# A nanobody against a DUF1579 protein

This site asks a binder to cover small, mostly nonpolar side chains on a set of strands while accommodating the acidic residues beside them. Burying nonpolar surface is generally favorable, but burying a carboxylate without a polar partner is costly.

The target is a DUF1579 domain-containing protein from Pseudomonadota: MGNAQNRSETVPVACPQALDVTALHLYGAWQARWDGVSEAATLTLGRSEDHPDGLRGTIRRPAGQSPAQALVAGDVDNGAFTLEESIDGRAISATWSGSFADQACGKEIRGTWTDTATRIERAFVLRKQPGWQ

The starting nanobody is: QVQLVESGGGLVQPGGRLRLSCAASGFTSSIRKNQWYRQSPGTERELVAAIYIFFGSTDYGDSVKGRFTISRDNAKTTVYLEMNSLKPEDTATYYCSAVALLKTYWGRGTQVTVSS

Predicted structure:
Amino acid sequence: MGNAQNRSETVPVACPQALDVTALHLYGAWQARWDGVSEAATLTLGRSEDHPDGLRGTIRRPAGQSPAQALVAGDVDNGAFTLEESIDGRAISATWSGSFADQACGKEIRGTWTDTATRIERAFVLRKQPGWQ
Amino acid sequence: QVQLVESGGGLVQPGGRLRLSCAASGFTSSIRKNQWYRQSPGTERELVAAIYIFFGSTDYGDSVKGRFTISRDNAKTTVYLEMNSLKPEDTATYYCSAVALLKTYWGRGTQVTVSS
């Protein structure tokens, strides 16, 4: 006795494959962790009004880490996740470049974070909250 | 086929001006960042300028700040480097690059020679 109602207007696949991830799959809160950094930050992503298929948001780091808060903007395109990070909305302080973990339904991103001033690179993992997924 | 083609290089006197162009073609994915690098014989390639797409910001190497300007046309197919107050130290092969789908693409370079 299957579902009686199949006329839903929902479009996005709930568990996309890595190459099928869209910006809509990425809205929400993410835990951000870097190699060599003990405390996690919170990344919040939403719709970009300036880039129709893009992402905008903020990252908040724990007390004592710098920068404490920054703006982010970017997108996902053909399996590639890209963010620019900026403290003041003008100068770029860091960039994020990554891809989606297999069989993670678009909820895990791994890649390289780069400080634009020092050129230091760190591996990162983003995991979408809530953490029971 | 992805291509980046630089033009506008040449010989110029100290204090002179040049405008380099980098035409992009064959890209099927959006370019995420454009850069200019330069290299003189016996040296490592160095970053000259970068333009970022989402915030629209620019960044410059210390030795060219205030003298060079990177820009991009509205169609995002051509990137420019306006070079003013040129010095003999600016003599190098200039390369444009583009980042798309997590890959960096390079042009073949254009020679700039600043000589008195």

All structures and outcomes here are computational predictions, untested by experiment. Numbering runs sequentially along each chain, with no antibody scheme. Substitutions are always in the binder, and each variant is compared with the baseline, the best design so far.

## CDR2 and the flanking loops

The first variant combines I53L and F55M in CDR2. I53 makes a backbone hydrogen bond to target E84, as does F55, which also lies against target L71, V72, A73, E84, S86, G89 and I92. Predicted binding is weaker. No reliable pose emerges, so neither substitution can be singled out.

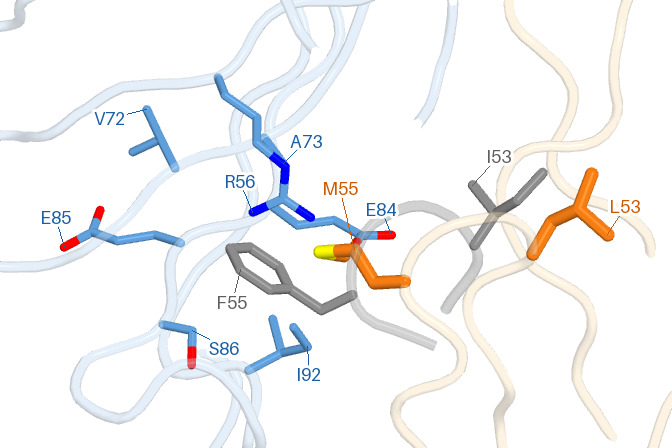
I53L and F55M overlaid on the baseline pose near target A73, E84 and I92, with old side chains gray, new ones orange and target residues blue. These views use one predicted model apiece and draw its polar contacts as dashes; only those that persist from model to model count as bonds in the text.

Next come T28S, I53R and L101K. T28 has no stable contact, I53 bonds to target E84, and L101 rests on target N78. The result is a predicted gain, and all three enter the baseline. S28 stays free, R53 keeps the backbone bond, and K101 reaches target A80 as well as N78. Binder R32 adds hydrogen bonds to target T82 and the A80 backbone, while binder F54 leaves T82. Added positive charge may suit this acidic site, although neither new cation forms a salt bridge.

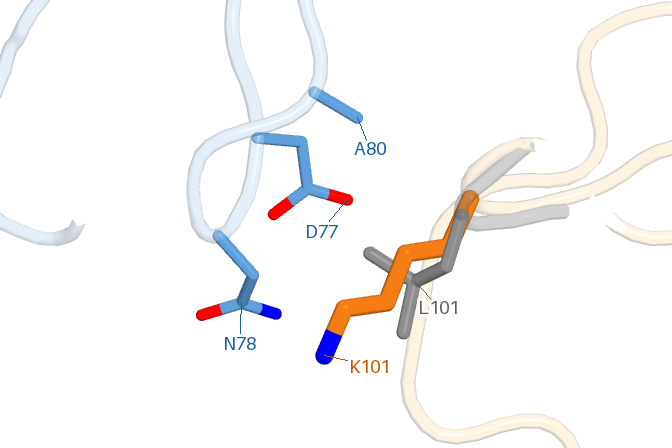
L101K beside target D77, N78 and A80.

V99F changes a CDR3 residue with no lasting target contact. Predicted binding is stronger, and F99 is kept. The ring packs on target S97, probably spanning a gap that valine cannot. Binder F54 picks up a backbone hydrogen bond to target H51, while R32 gives up its recently acquired hydrogen bonds.

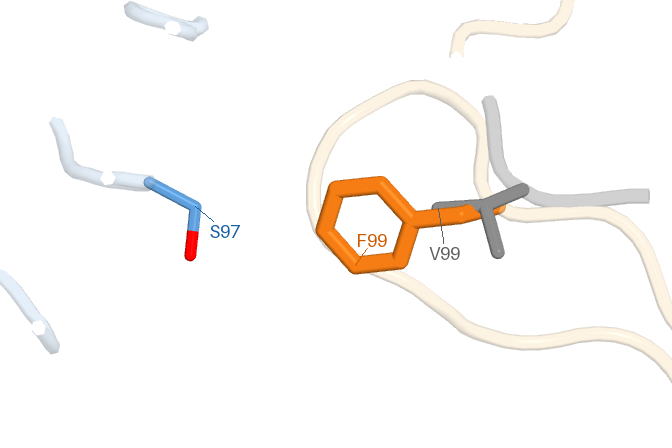
V99F beside target S97.

## The tip of CDR2 and its neighbors

R32Y is paired with F55M. R32 forms salt bridges with target D75 and D77 and touches T82, while F55 covers the target patch from L71 to I92. A large predicted loss follows. Y32 hydrogen-bonds to D75 and binder S30 gains a backbone bond to D77, but the salt bridges are gone. M55 retains most of the patch but stops packing on target E84. Either the missing charge or the missing ring could be responsible.

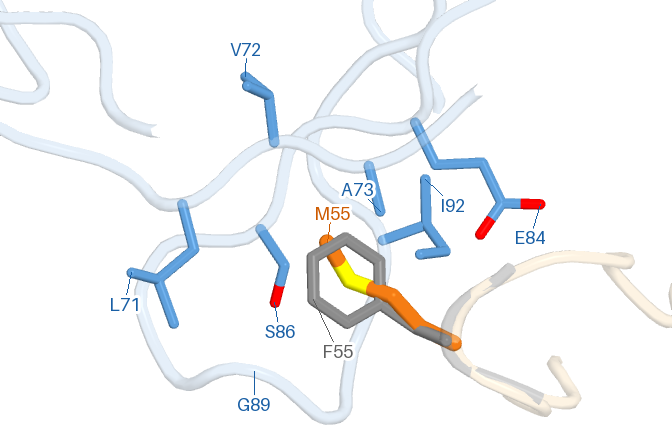
F55M among target L71, V72, A73, E84, S86, G89 and I92.

R53T, F55Y and S57R alter CDR2 together. R53 bonds to target E84, F55 fills its patch, and S57 touches target I92 and hydrogen-bonds to the target R90 backbone. Predicted binding is much weaker. The model cannot place this variant with confidence, leaving the cause open.

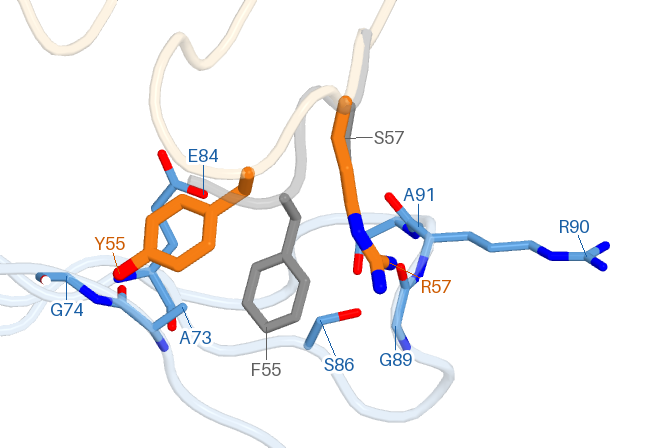
F55Y and S57R overlaid on the baseline pose near target E84, S86, R90 and A91.

Another variant joins S29Y, F55Y and S57V. S29 only grazes target D77 and N78, while F55 and S57 hold the contacts just described. This gives a predicted loss. Y29 merely brushes D77, and Y55 gains a hydrogen bond to the target V72 backbone but loses L71. V57 packs on target R90, A91 and I92 without serine's hydrogen bond. The new contacts may not repay those surrendered.

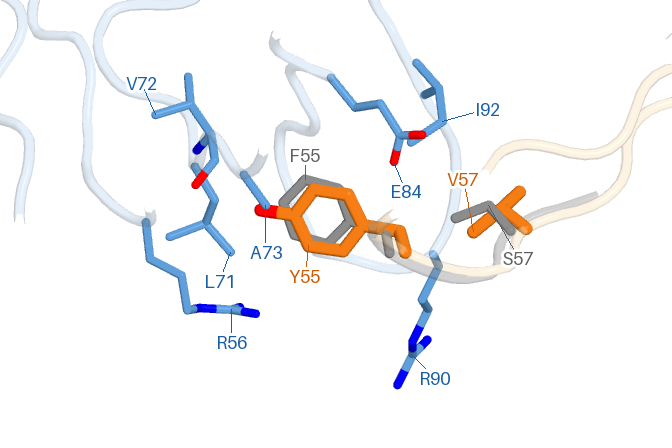
F55Y and S57V near target L71, V72, R90 and I92.

F55L alone replaces the ring lying across the target's L71 to I92 patch. The predicted loss is large. L55 keeps the backbone bond and still touches target A73, E84 and I92, but no longer reaches L71, V72, S86 or G89. Hydrophobicity alone appears insufficient: this surface seems to need a broad, flat side chain.

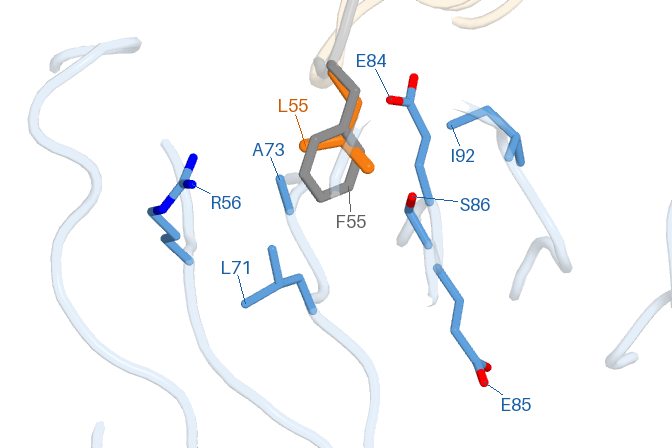
F55L near target L71, A73, E84, S86 and I92.

Y52A, F54Y and S57K are tested together. Y52 packs on target E84 and I92, and S57 bonds to target R90. F54 contacts target H51, A73, G74, D75 and E84, with backbone hydrogen bonds to H51 and E84. Predicted binding weakens sharply. With no trustworthy pose, the cause is uncertain, though alanine would remove most of the packing surface at position 52.

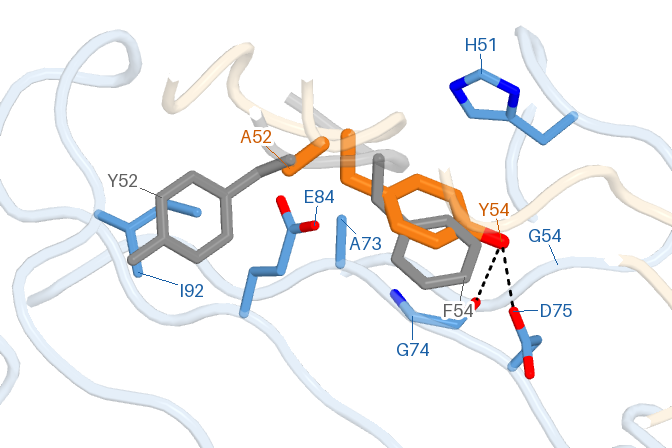
Y52A and F54Y near target H51, D75, E84 and I92.

F54I by itself exchanges the ring seated on target H51, A73, G74, D75 and E84 for a branched chain. It brings a large predicted loss. No dependable pose is found, so any explanation is tentative. A ring can lie close over alanine and glycine, whereas isoleucine's branching near the backbone may disturb both packing and hydrogen bonds.

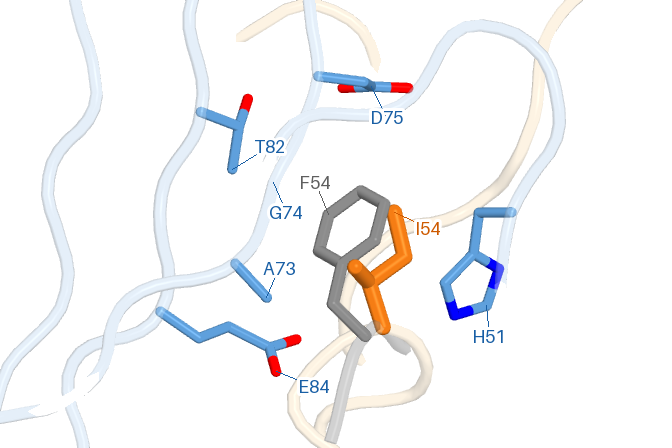
F54I overlaid on the baseline pose near target H51, A73, G74, D75 and E84.

## CDR1 and the acidic edge

R32K and K33L change adjacent residues. R32 pairs with target D75 and D77 and touches T82, while K33 has no persistent contact. Predicted binding strengthens, and both join the baseline. K32 preserves arginine's contacts, and L33 stays off the target. Binder S29 now hydrogen-bonds to target N78, and binder S30 bonds to D77 through backbone and side chain. CDR1 apparently settles more favorably, though either substitution could be the cause.

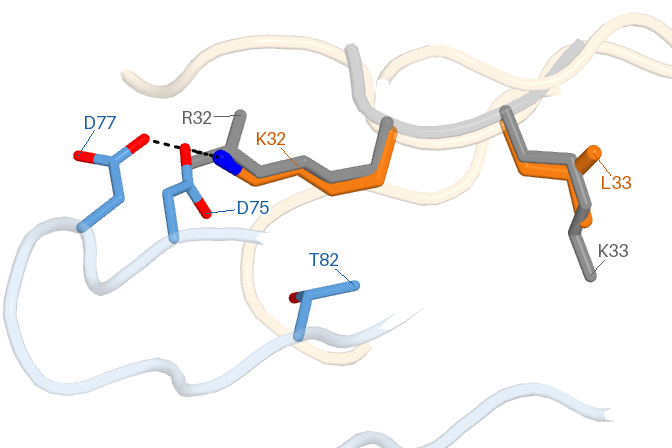
R32K and K33L with target D75, D77 and T82.

S29K and F99T replace the serine bonded to target N78 and the ring on target S97. The pair produces a large predicted loss. K29 only skims target D77, T99 has no stable contact, and binder S30 loses its side-chain bond to D77. Both sites probably contribute, and a lysine near an aspartate evidently does not guarantee a salt bridge.

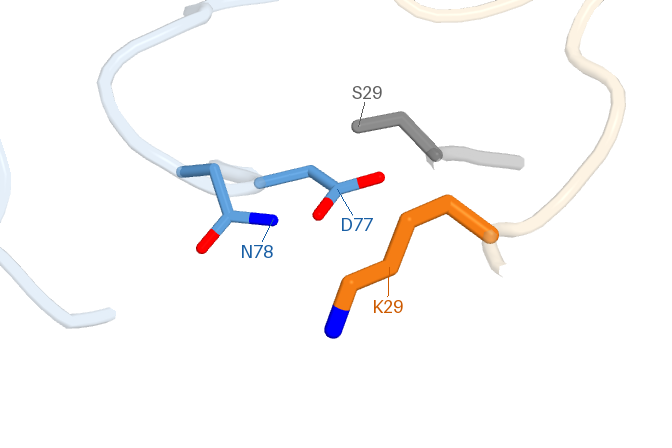
S29K near target D77 and N78.

## CDR2 and CDR3 across the strands

Y52M, R53L and G56S come next. Y52 covers target E84, I92 and T95, R53 bonds to E84, and G56 lightly touches it. Predicted binding is far weaker. M52 loses T95, L53 keeps the backbone bond, S56 makes no steady contact, and binder S29 releases target N78. These modest changes do not fully explain so large a drop.

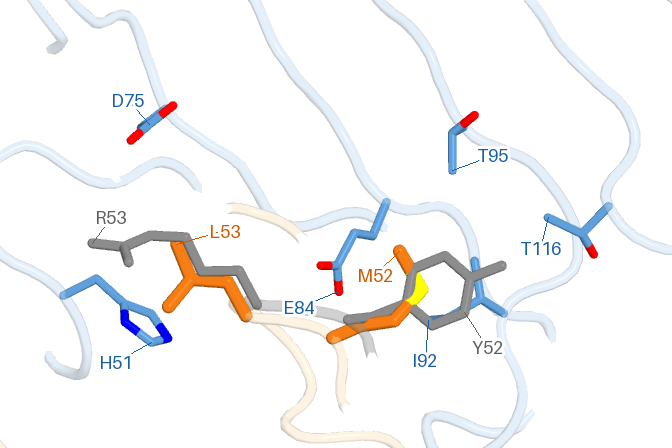
Y52M and R53L near target H51, E84, I92 and T95.

Y52R, F55G and S57T change three residues that all touch target I92, with Y52 and F55 also packing on E84. The outcome is a large predicted loss. The pose is unreliable, but removing two rings from this shared surface is a plausible cause.

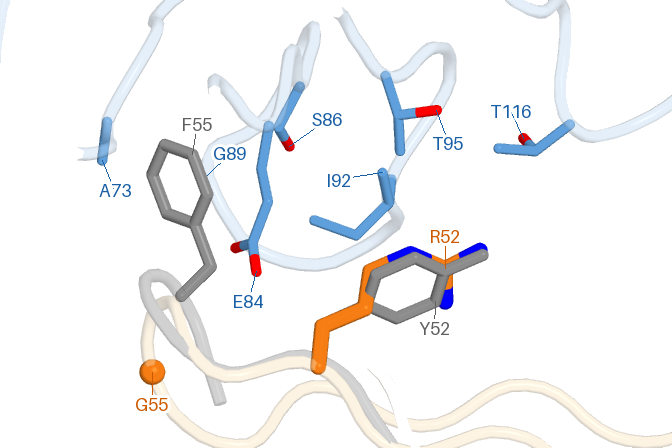
Y52R and F55G overlaid on the baseline pose near target E84, I92 and T95.

F54R and F55Y replace the neighboring phenylalanines, both of which contact target A73 and E84. Predicted binding falls steeply, and no convincing pose appears. Tyrosine 55 allowed a pose in one earlier variant but not another, so arginine cannot take the blame with certainty.

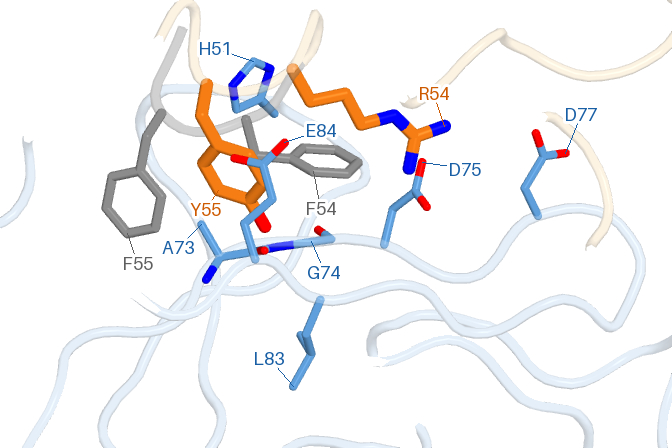
F54R and F55Y overlaid on the baseline pose near target H51, A73, D75 and E84.

R53I, F99Y and L102Q span both loops. R53 bonds to target E84, F99 rests on target S97, and L102 covers target A80, S97 and G98. Here the predicted loss is large. I53 now touches target D50, and Y99 lies on E84 and I92. Q102 packs on target T82 and T95 and bonds to the target L83 and W96 backbones, while binder S29 loses N78. The binder seems to have shifted into a less favorable position.

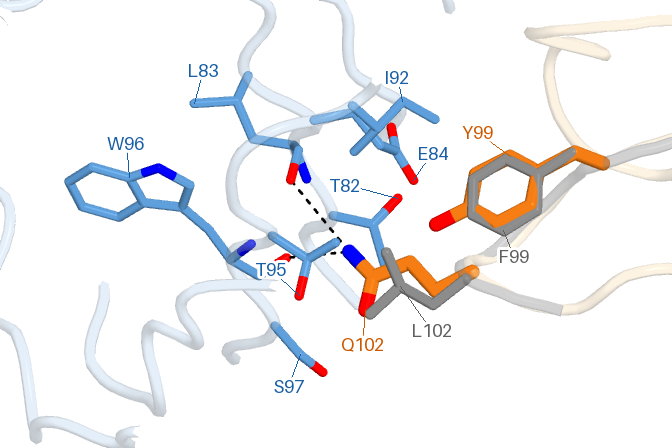
F99Y and L102Q near target T82, E84, I92 and T95, with the baseline binder overlaid on the new pose.

S57G and L102I change the serine bonded to target R90 and the leucine on target A80, S97 and G98. Predicted binding is weaker. G57 barely reaches R90, and I102 only brushes S97. The missing hydroxyl and the altered branching probably each cost some contact.

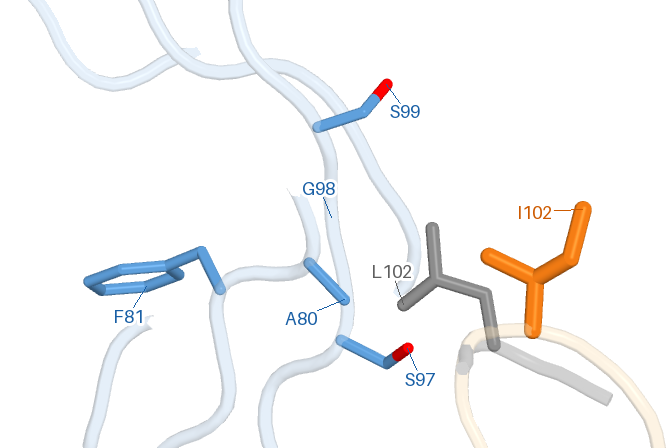
L102I near target A80, S97 and G98.

## What the site asks of a binder

The best design carries T28S, R32K, K33L, I53R, V99F and L101K. Its modelled interface is confident, and its predicted binding is much stronger than at the start.

Its sequence is: QVQLVESGGGLVQPGGRLRLSCAASGFSSSIKLNQWYRQSPGTERELVAAIYRFFGSTDYGDSVKGRFTISRDNAKTTVYLEMNSLKPEDTATYYCSAFAKLKTYWGRGTQVTVSS

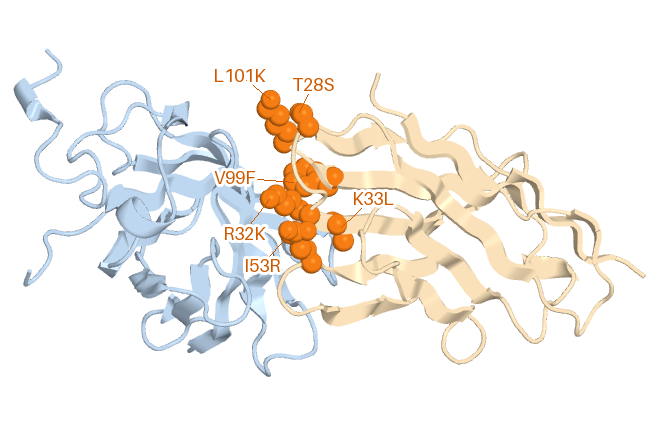
The final complex, with the target pale blue, the binder pale orange and side chains that differ from the start as orange spheres.

The predictions favor an aromatic core in CDR2. Binder F54 covers target H51 and A73 to D75, F55 covers the patch from L71 to I92, and backbone hydrogen bonds from binder positions 53 to 55 hold target E84. In CDR3, they favor phenylalanine at 99, against target S97. Single substitutions support each of these three rings.

The remaining preferences rest on combined changes and are less certain. They include a cation at binder position 32 for target D75 and D77, and serines at 29, 30 and 57 to bond with target N78, D77 and the R90 backbone. Binder Y52 suits target E84, I92 and T95, and L102 suits target A80, S97 and G98.

The predictions argue most clearly against aliphatic replacements at binder positions 54 and 55. More tentatively, they disfavor removing the charge at 32, shrinking the residue at 99, or giving up the serine hydrogen bonds at the rim.